The target was a bacterial archease domain-containing protein, possibly a single domain of it, with this sequence: MPYEFLEEVATADIAFVAQGKDLEAVFLAAGDATVNAMIFELETIALNEQRQFTLENDELDMLLFNYLQEFLYYKDSEQLLLLGQQVSIAQQNGLYHLEAIAKGETLDPDRHEQRVDVKAVTLHQFKLESTPEGWIAMVILDI

Its site combined a helical stretch with neighboring loops and strands, offering acidic, aromatic and aliphatic side chains. The starting design was a helical minibinder: MNEEVIKFLREEILDYKEEYVELASEIYEAYKIIYDLDSNGEDSSKFKEILERLKEEQANVAEIILELKQILRALQ

Structure prediction before any mutation:
Amino acid sequence: MPYEFLEEVATADIAFVAQGKDLEAVFLAAGDATVNAMIFELETIALNEQRQFTLENDELDMLLFNYLQEFLYYKDSEQLLLLGQQVSIAQQNGLYHLEAIAKGETLDPDRHEQRVDVKAVTLHQFKLESTPEGWIAMVILDI
Amino acid sequence: MNEEVIKFLREEILDYKEEYVELASEIYEAYKIIYDLDSNGEDSSKFKEILERLKEEQANVAEIILELKQILRALQ
Repeated sequence: MPYEFLEEVATADIAFVAQGKDLEAVFLAAGDATVNAMIFELETIALNEQRQFTLENDELDMLLFNYLQEFLYYKDSEQLLLLGQQVSIAQQNGLYHLEAIAKGETLDPDRHEQRVDVKAVTLHQFKLESTPEGWIAMVILDI
Repeated sequence: MNEEVIKFLREEILDYKEEYVELASEIYEAYKIIYDLDSNGEDSSKFKEILERLKEEQANVAEIILELKQILRALQ
């Protein structure tokens, strides 16, 4: 199970813990969790349109923060619901480079059952840590 | 050496990271307002100017964070 929502971390927020066997997996899981906070069933999002983006940061937790922000960006700027398909992360000269491919479609209220609008990803209790099994992330979303 | 300066720099970096996040929230709100105005056939140009200012402010904060991290790294 790649992520689970937490019931009592914050009063007016949604929190989740995501996990993966490597960085790519935990990034993809956290991205899916961020969209799943807003849309009840991710499978209703048809993968008709593609976007590609790149990110750079010297800290992995801030790289994850910015990765999650991309999904909110496309949702608010284009009404486009995207699901991460591929993430690659490489380190060069003390800087992490992320490349992502995401696919989805324009929000359709008749087909996409909405749970809640996410206003922002927060740094409150934000964590990205390695474990013996891979990686774990904790994220609190402002709704 | 200079544990108090290091503590100060770490606190400043955290403060600027919070500013970065607050600006991200303001930018998303501006996008929502622009979308609503455009959808209603109303003039969104004022909010597009606000959006560009917010993006510039956020880029400046990110640059400050990087500079502070460089100073902190040099002390360790």

All structures and outcomes described here were computed rather than measured, and real binding may differ. Each round changed the current lead, meaning the best binder so far, and only improvements were carried forward.

Round 1 changed Glu18 to Asp and Val21 to Ile in the binder's first helix. Glu18 had no steady partner, while Val21 rested against target Phe65 and Leu123. The predicted interface was less stable, and the start remained the lead. The variant could not be placed reliably on the target. Isoleucine's extra carbon may have caused crowding, though the two changes were not separated.

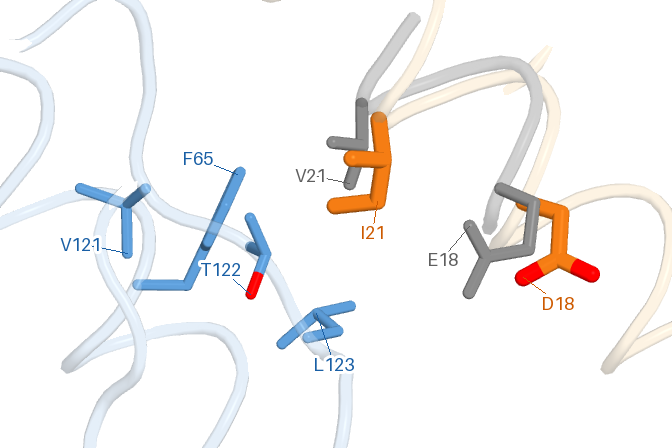
Val21 to Ile and Glu18 to Asp near target Phe65 and Leu123, with old side chains gray, new ones orange and target residues blue. Throughout, dashed lines are the polar contacts of just the one model drawn; the text goes by what most predictions agree on, which may be fewer bonds.

Round 2 changed Lys69 to Ala in the second helix, where the lysine formed salt bridges with target Asp58 and Glu59. This produced a loss in predicted binding and left the binder's position uncertain. Alanine cannot pair with that acidic loop, so the change probably removed an electrostatic anchor.

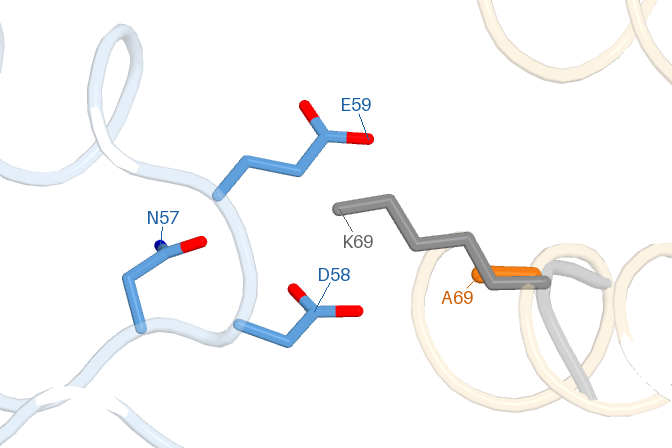
Lys69 to Ala, laid onto the earlier pose beside target Asp58 and Glu59.

Round 3 changed Tyr28 to Trp in the first helix. The tyrosine lay against target Gln69, Leu72 and Tyr73 and hydrogen-bonded to the backbone of that glutamine. So changed, the binder was expected to bind less strongly. No dependable arrangement emerged, perhaps because the larger ring lacked room.

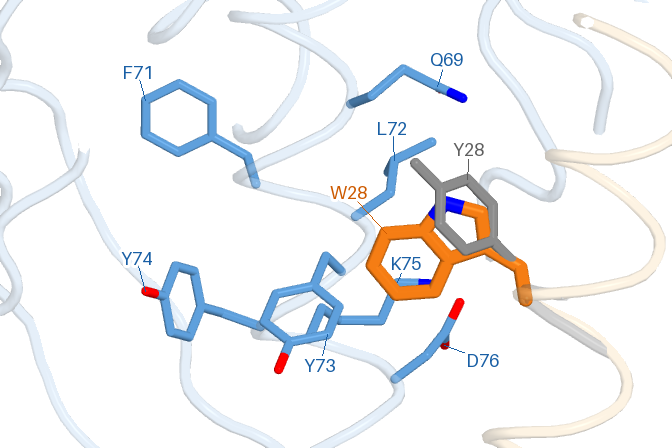
Tyr28 to Trp, laid onto the earlier pose near target Gln69, Leu72 and Tyr73.

Round 4 changed Glu18 to Phe and Tyr31 to Leu along the same helix. The glutamate had no lasting contact, whereas the tyrosine touched target Tyr73, Asp76 and Ser77. The target was predicted to be held more tightly, and both changes entered the lead. Phe18 reached target Leu123, Leu31 kept the tyrosine's partners, and binder Lys69 settled against target Asp58. Either added hydrophobic contact or an easier fit for leucine could have helped.

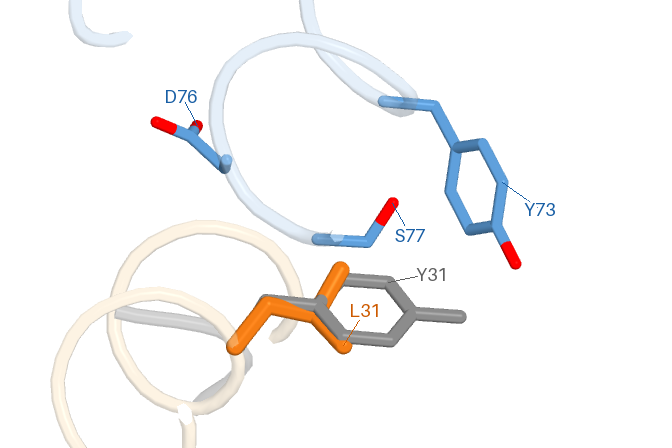
Tyr31 to Leu beside target Tyr73, Asp76 and Ser77.

Round 5 changed Phe18 to Ile and Val21 to Phe. Both old residues touched target Leu123, and the valine also met target Phe65. Computed binding was greatly reduced, with no trustworthy placement of the binder. A ring may have been too bulky for the valine's space, although Ile18 could have contributed.

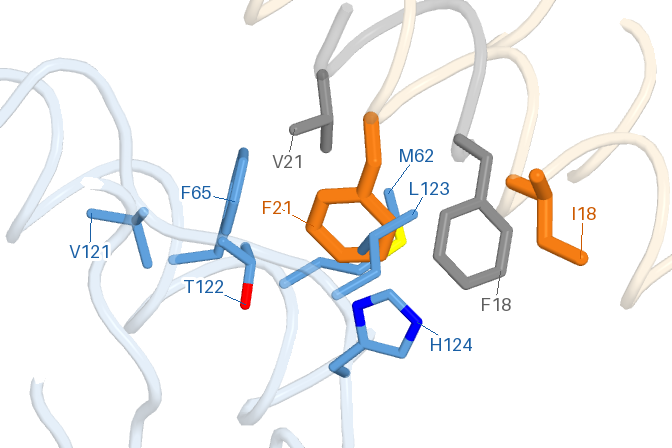
Val21 to Phe and Phe18 to Ile near target Phe65 and Leu123.

Round 6 changed Arg73 to Met in the second helix, where the arginine paired with target Asp58. The modelled interface was about as stable as before, so arginine stayed. Methionine found no steady partner, suggesting that this salt bridge mattered less than those of binder Lys69.

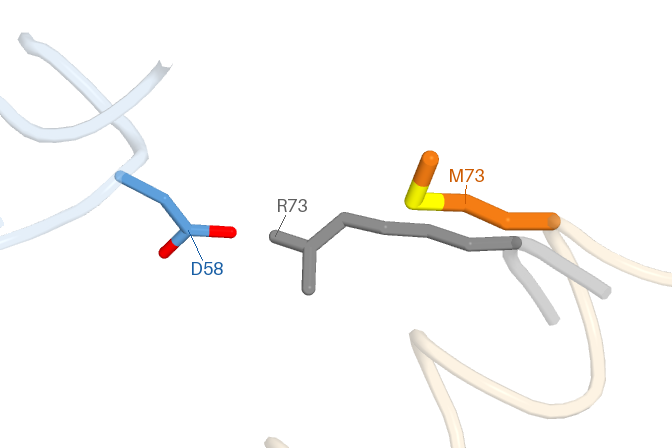
Arg73 to Met near target Asp58.

Round 7 changed Val21 to Trp and Tyr35 to Asn. The valine sat against target Phe65 and Leu123, and the tyrosine, farther along the first helix, against target Glu78 and Gln79. The pair produced a large loss in predicted binding and no well-defined complex. Tryptophan might have wedged the helix off the target, but its effect was not isolated.

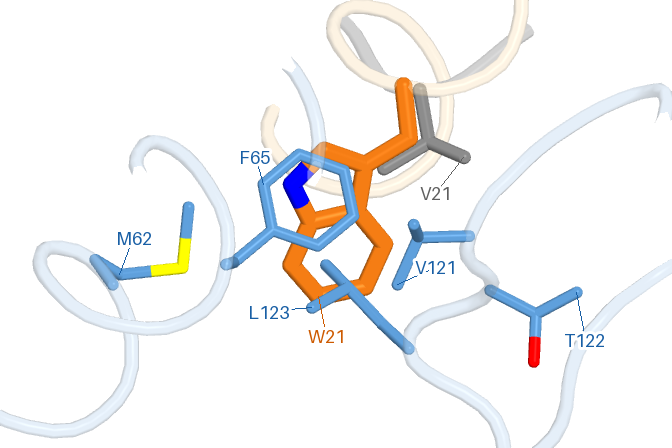
Val21 to Trp, laid onto the earlier pose near target Phe65 and Leu123.

Round 8 changed Phe18 to Ser, replacing the ring that touched target Leu123. The variant was expected to bind about as strongly, and the lead kept phenylalanine. Serine made no lasting contact. The ring therefore seemed dispensable, which pointed to Leu31 as the likelier source of the gain in round 4.

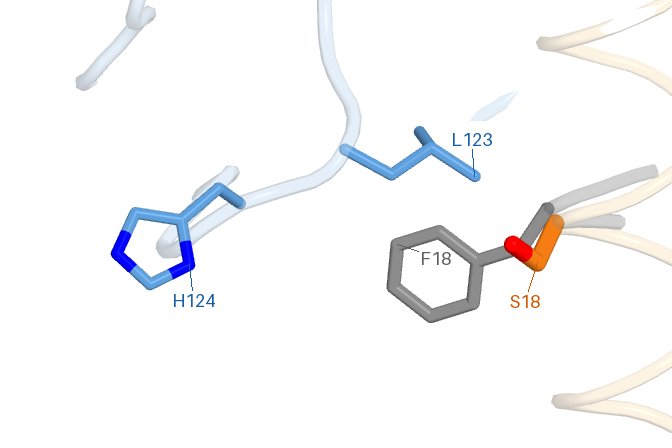
Phe18 to Ser near target Leu123 and His124.

Round 9 changed Leu31 to Arg, where leucine met target Tyr73, Asp76 and Ser77. The target was predicted to be held more weakly. Arginine still touched target Tyr73 and formed a salt bridge with target Glu70, but the binder shifted. Its Tyr20 gained contacts with target Asn57 and Met62, while its Tyr28 left target Gln69 and Leu72 and hydrogen-bonded to target Asp76. The new interactions apparently did not repay the disturbed packing.

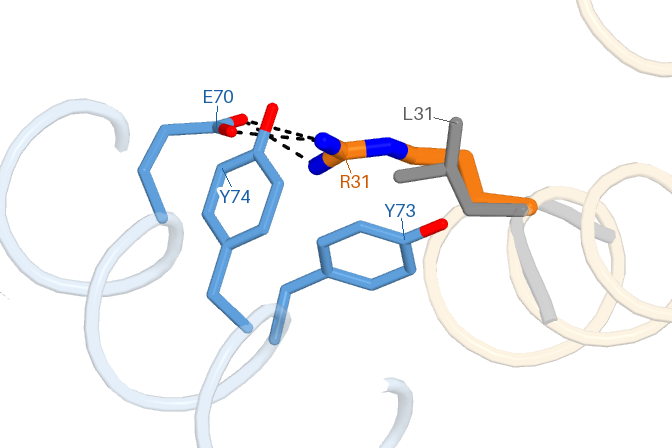
Leu31 to Arg near target Glu70 and Tyr73, with the old binder laid onto the new pose.

Round 10 changed only Val21 to Leu, opposite target Phe65 and Leu123. Modelled binding fell sharply, and the binder had no convincing position. Since leucine is also hydrophobic, size or shape was the likely problem.

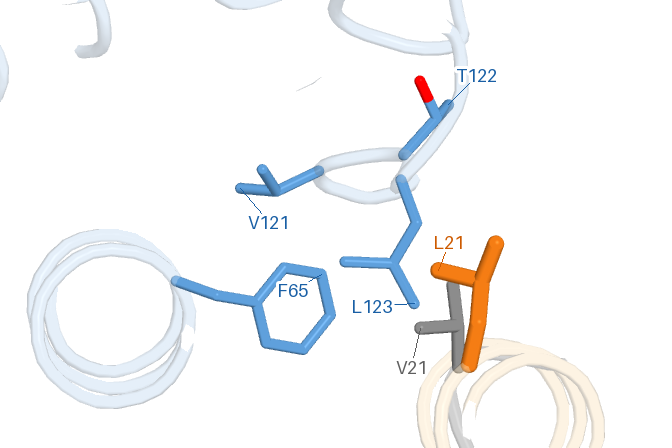
Val21 to Leu beside target Phe65 and Leu123.

Round 11 changed Lys17 to Arg and Phe18 to Trp in the first helix. The lysine paired with target Glu59 and lay along target Met62, while the phenylalanine touched target Leu123. The predicted interface was far less stable. Yet both new residues kept those contacts, and arginine added a salt bridge to target Asp61. The contacts did not explain the loss.

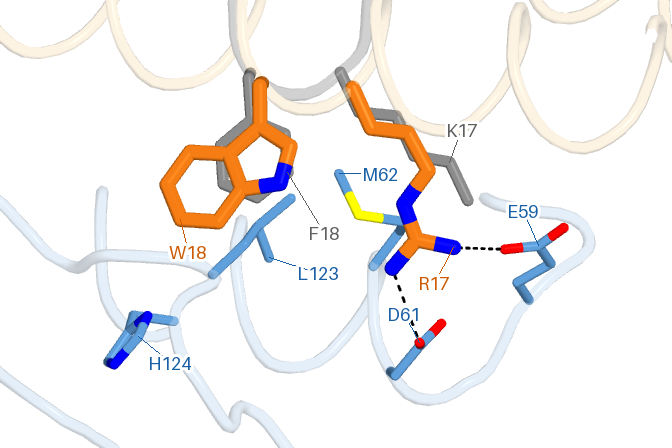
Lys17 to Arg and Phe18 to Trp near target Glu59, Asp61, Met62 and Leu123.

Round 12 changed Arg73 to His, again at the salt bridge with target Asp58. This made essentially no difference to computed binding and was not kept. Histidine had no steady partner, while binder Phe18 picked up target His124. As with methionine, the bridge appeared optional.

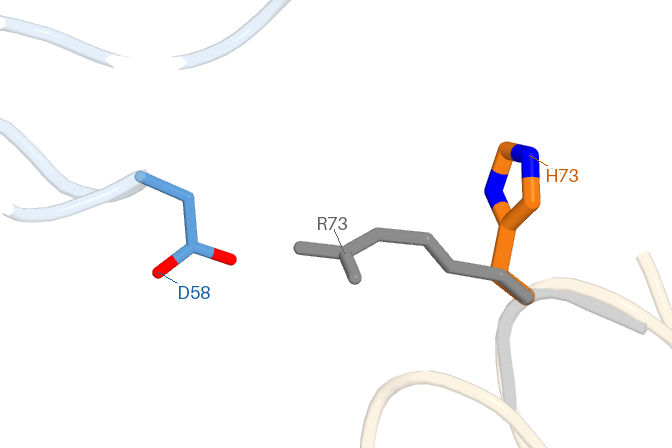
Arg73 to His near target Asp58.

Round 13 changed Tyr35 to Asp, replacing the ring against target Glu78 and Gln79. The binder was expected to bind about as strongly, and tyrosine stayed. Aspartate only grazed target Gln79. Binder Phe18 lost target Leu123, binder Tyr28 traded target Gln69 for Asp117 and Lys119, and binder Lys32 gained a salt bridge to target Asp76. These gains and losses may have balanced out.

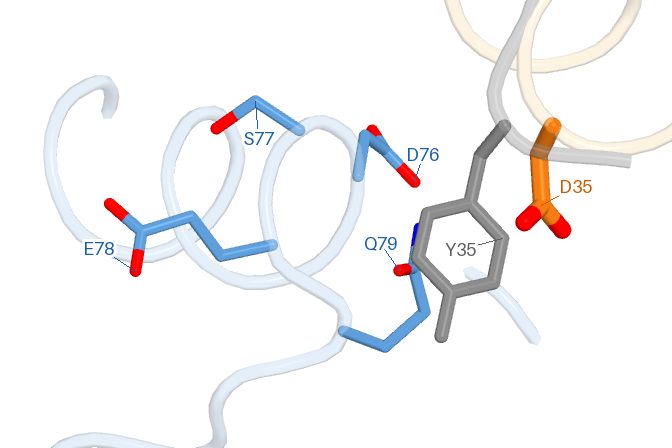
Tyr35 to Asp beside target Glu78 and Gln79.

Round 14 changed Lys17 to Ile, where lysine engaged target Glu59 and Met62. The target was predicted to be held far more weakly, with no reliable bound arrangement. Lysine offers a flexible hydrocarbon stem for methionine and a positive tip for glutamate, a combination that short, branched isoleucine presumably could not replace.

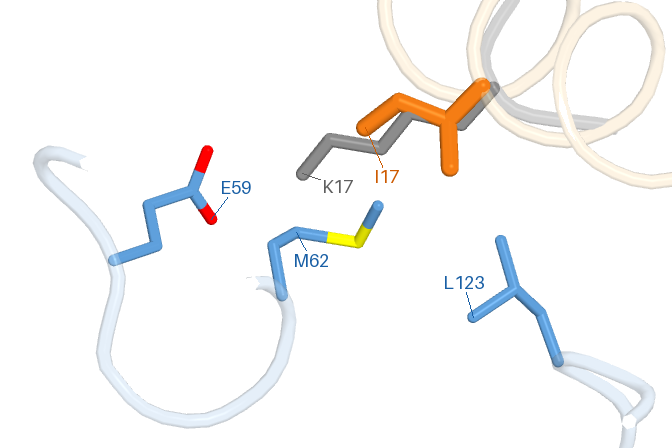
Lys17 to Ile, laid onto the earlier pose near target Glu59 and Met62.

Round 15 changed Val21 to Ala at the contact with target Phe65 and Leu123. Predicted binding was greatly enhanced, and this variant became the current lead. Alanine kept both partners, although binder Arg73 lost its bridge to target Asp58. A lone methyl group probably let the helix sit more comfortably, consistent with the losses in every variant carrying something larger than valine here.

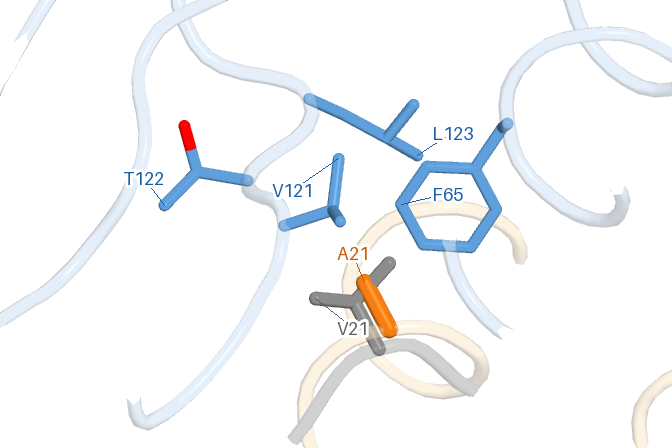
Val21 to Ala beside target Phe65 and Leu123.

Round 16 changed Tyr28 to Gly. In the current lead, the tyrosine touched target Gln69, Leu72, Tyr73 and Asp76 and hydrogen-bonded to the glutamine's backbone. The modelled interface was more stable, and the change was carried forward. Glycine merely brushed target Asp76, but binder Tyr20 gained packing against target Met62 and Asn66. Binder Lys32 also came near the like-charged target Lys75. Removing the ring may have improved the seating of the helix enough to outweigh that repulsion and the lost contacts.

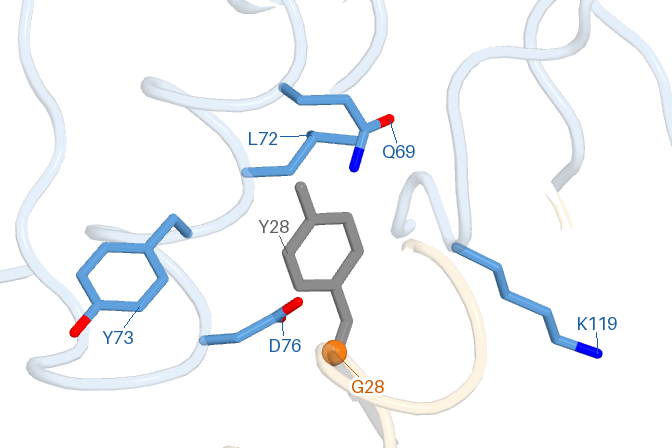
Tyr28 to Gly near target Gln69, Leu72, Tyr73 and Asp76.

Round 17 changed Phe18 to Asn and Gly28 to Lys. The phenylalanine rested on target Leu123, and the glycine lightly touched target Asp76. Together the changes produced a large loss in predicted binding and left the complex ill-defined. Because position 18 had tolerated serine, renewed bulk or added charge at position 28 was the likelier cause, though it was not tested alone.

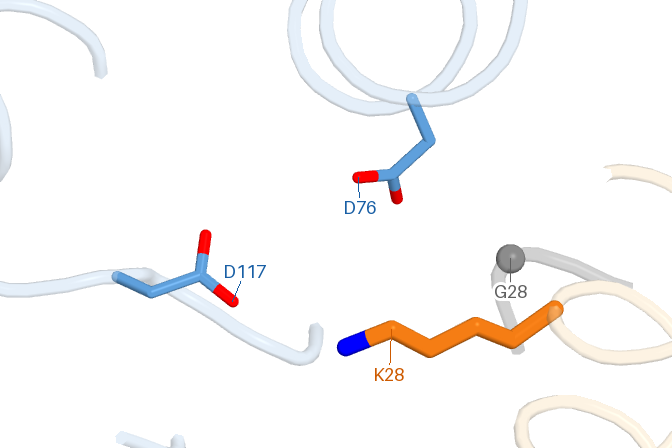
Gly28 to Lys near target Asp76 and Asp117.

Round 18 changed Leu31 to Lys and Lys55 to Glu. The leucine met target Tyr73, Asp76 and Ser77, while Lys55, in the second helix, had no regular target contact. The variant was expected to bind about as strongly and was not adopted. Lys31 kept leucine's partners, and Glu55 stayed unengaged. Binder Ala24 gained contacts with target Phe65 and Tyr73, binder Ile27 also met that tyrosine, and binder Lys32 no longer sat close to target Lys75. Lysine's stem may have stood in for leucine, so charge alone was unlikely to explain arginine's earlier loss.

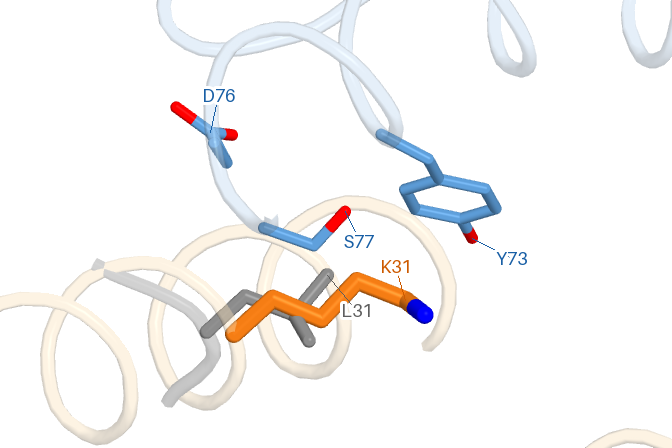
Leu31 to Lys beside target Tyr73, Asp76 and Ser77.

The best design overall came from round 16 and was predicted to bind far better than the start. It carried Glu18 to Phe, Val21 to Ala, Tyr28 to Gly and Tyr31 to Leu: MNEEVIKFLREEILDYKFEYAELASEIGEALKIIYDLDSNGEDSSKFKEILERLKEEQANVAEIILELKQILRALQ

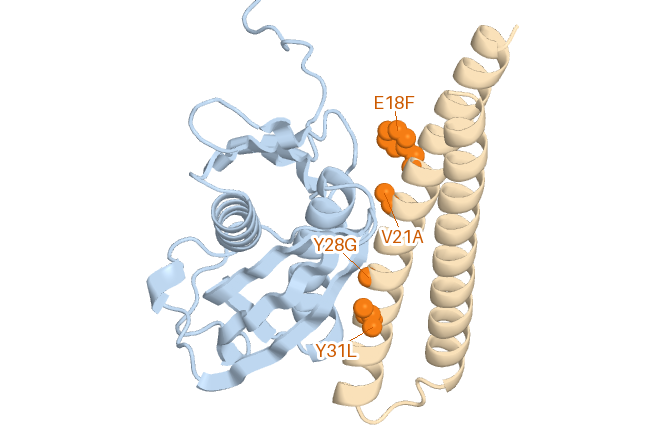
The final complex, with the target pale blue, the binder pale orange and the side chains that differ from the start as orange spheres.

For this target, the predictions favored lysines at binder positions 17 and 69, facing the acidic loop of target Asp58 and Glu59. They also favored small residues along the first helix, with alanine at 21 against target Phe65 and Leu123 and glycine at 28. Leucine suited position 31 against target Tyr73, Asp76 and Ser77, and lysine was tolerated there in a paired change. Binder Tyr20, on target Met62, Phe65 and Asn66, and binder Lys32, paired with target Asp117, also formed part of the interface but were never varied. Binder positions 18, 35 and 73 each accepted a replacement that gave up contacts. The predictions argued against removing either anchoring lysine, placing arginine at 31, combining Arg17 with Trp18, or adding bulk at 21 or 28.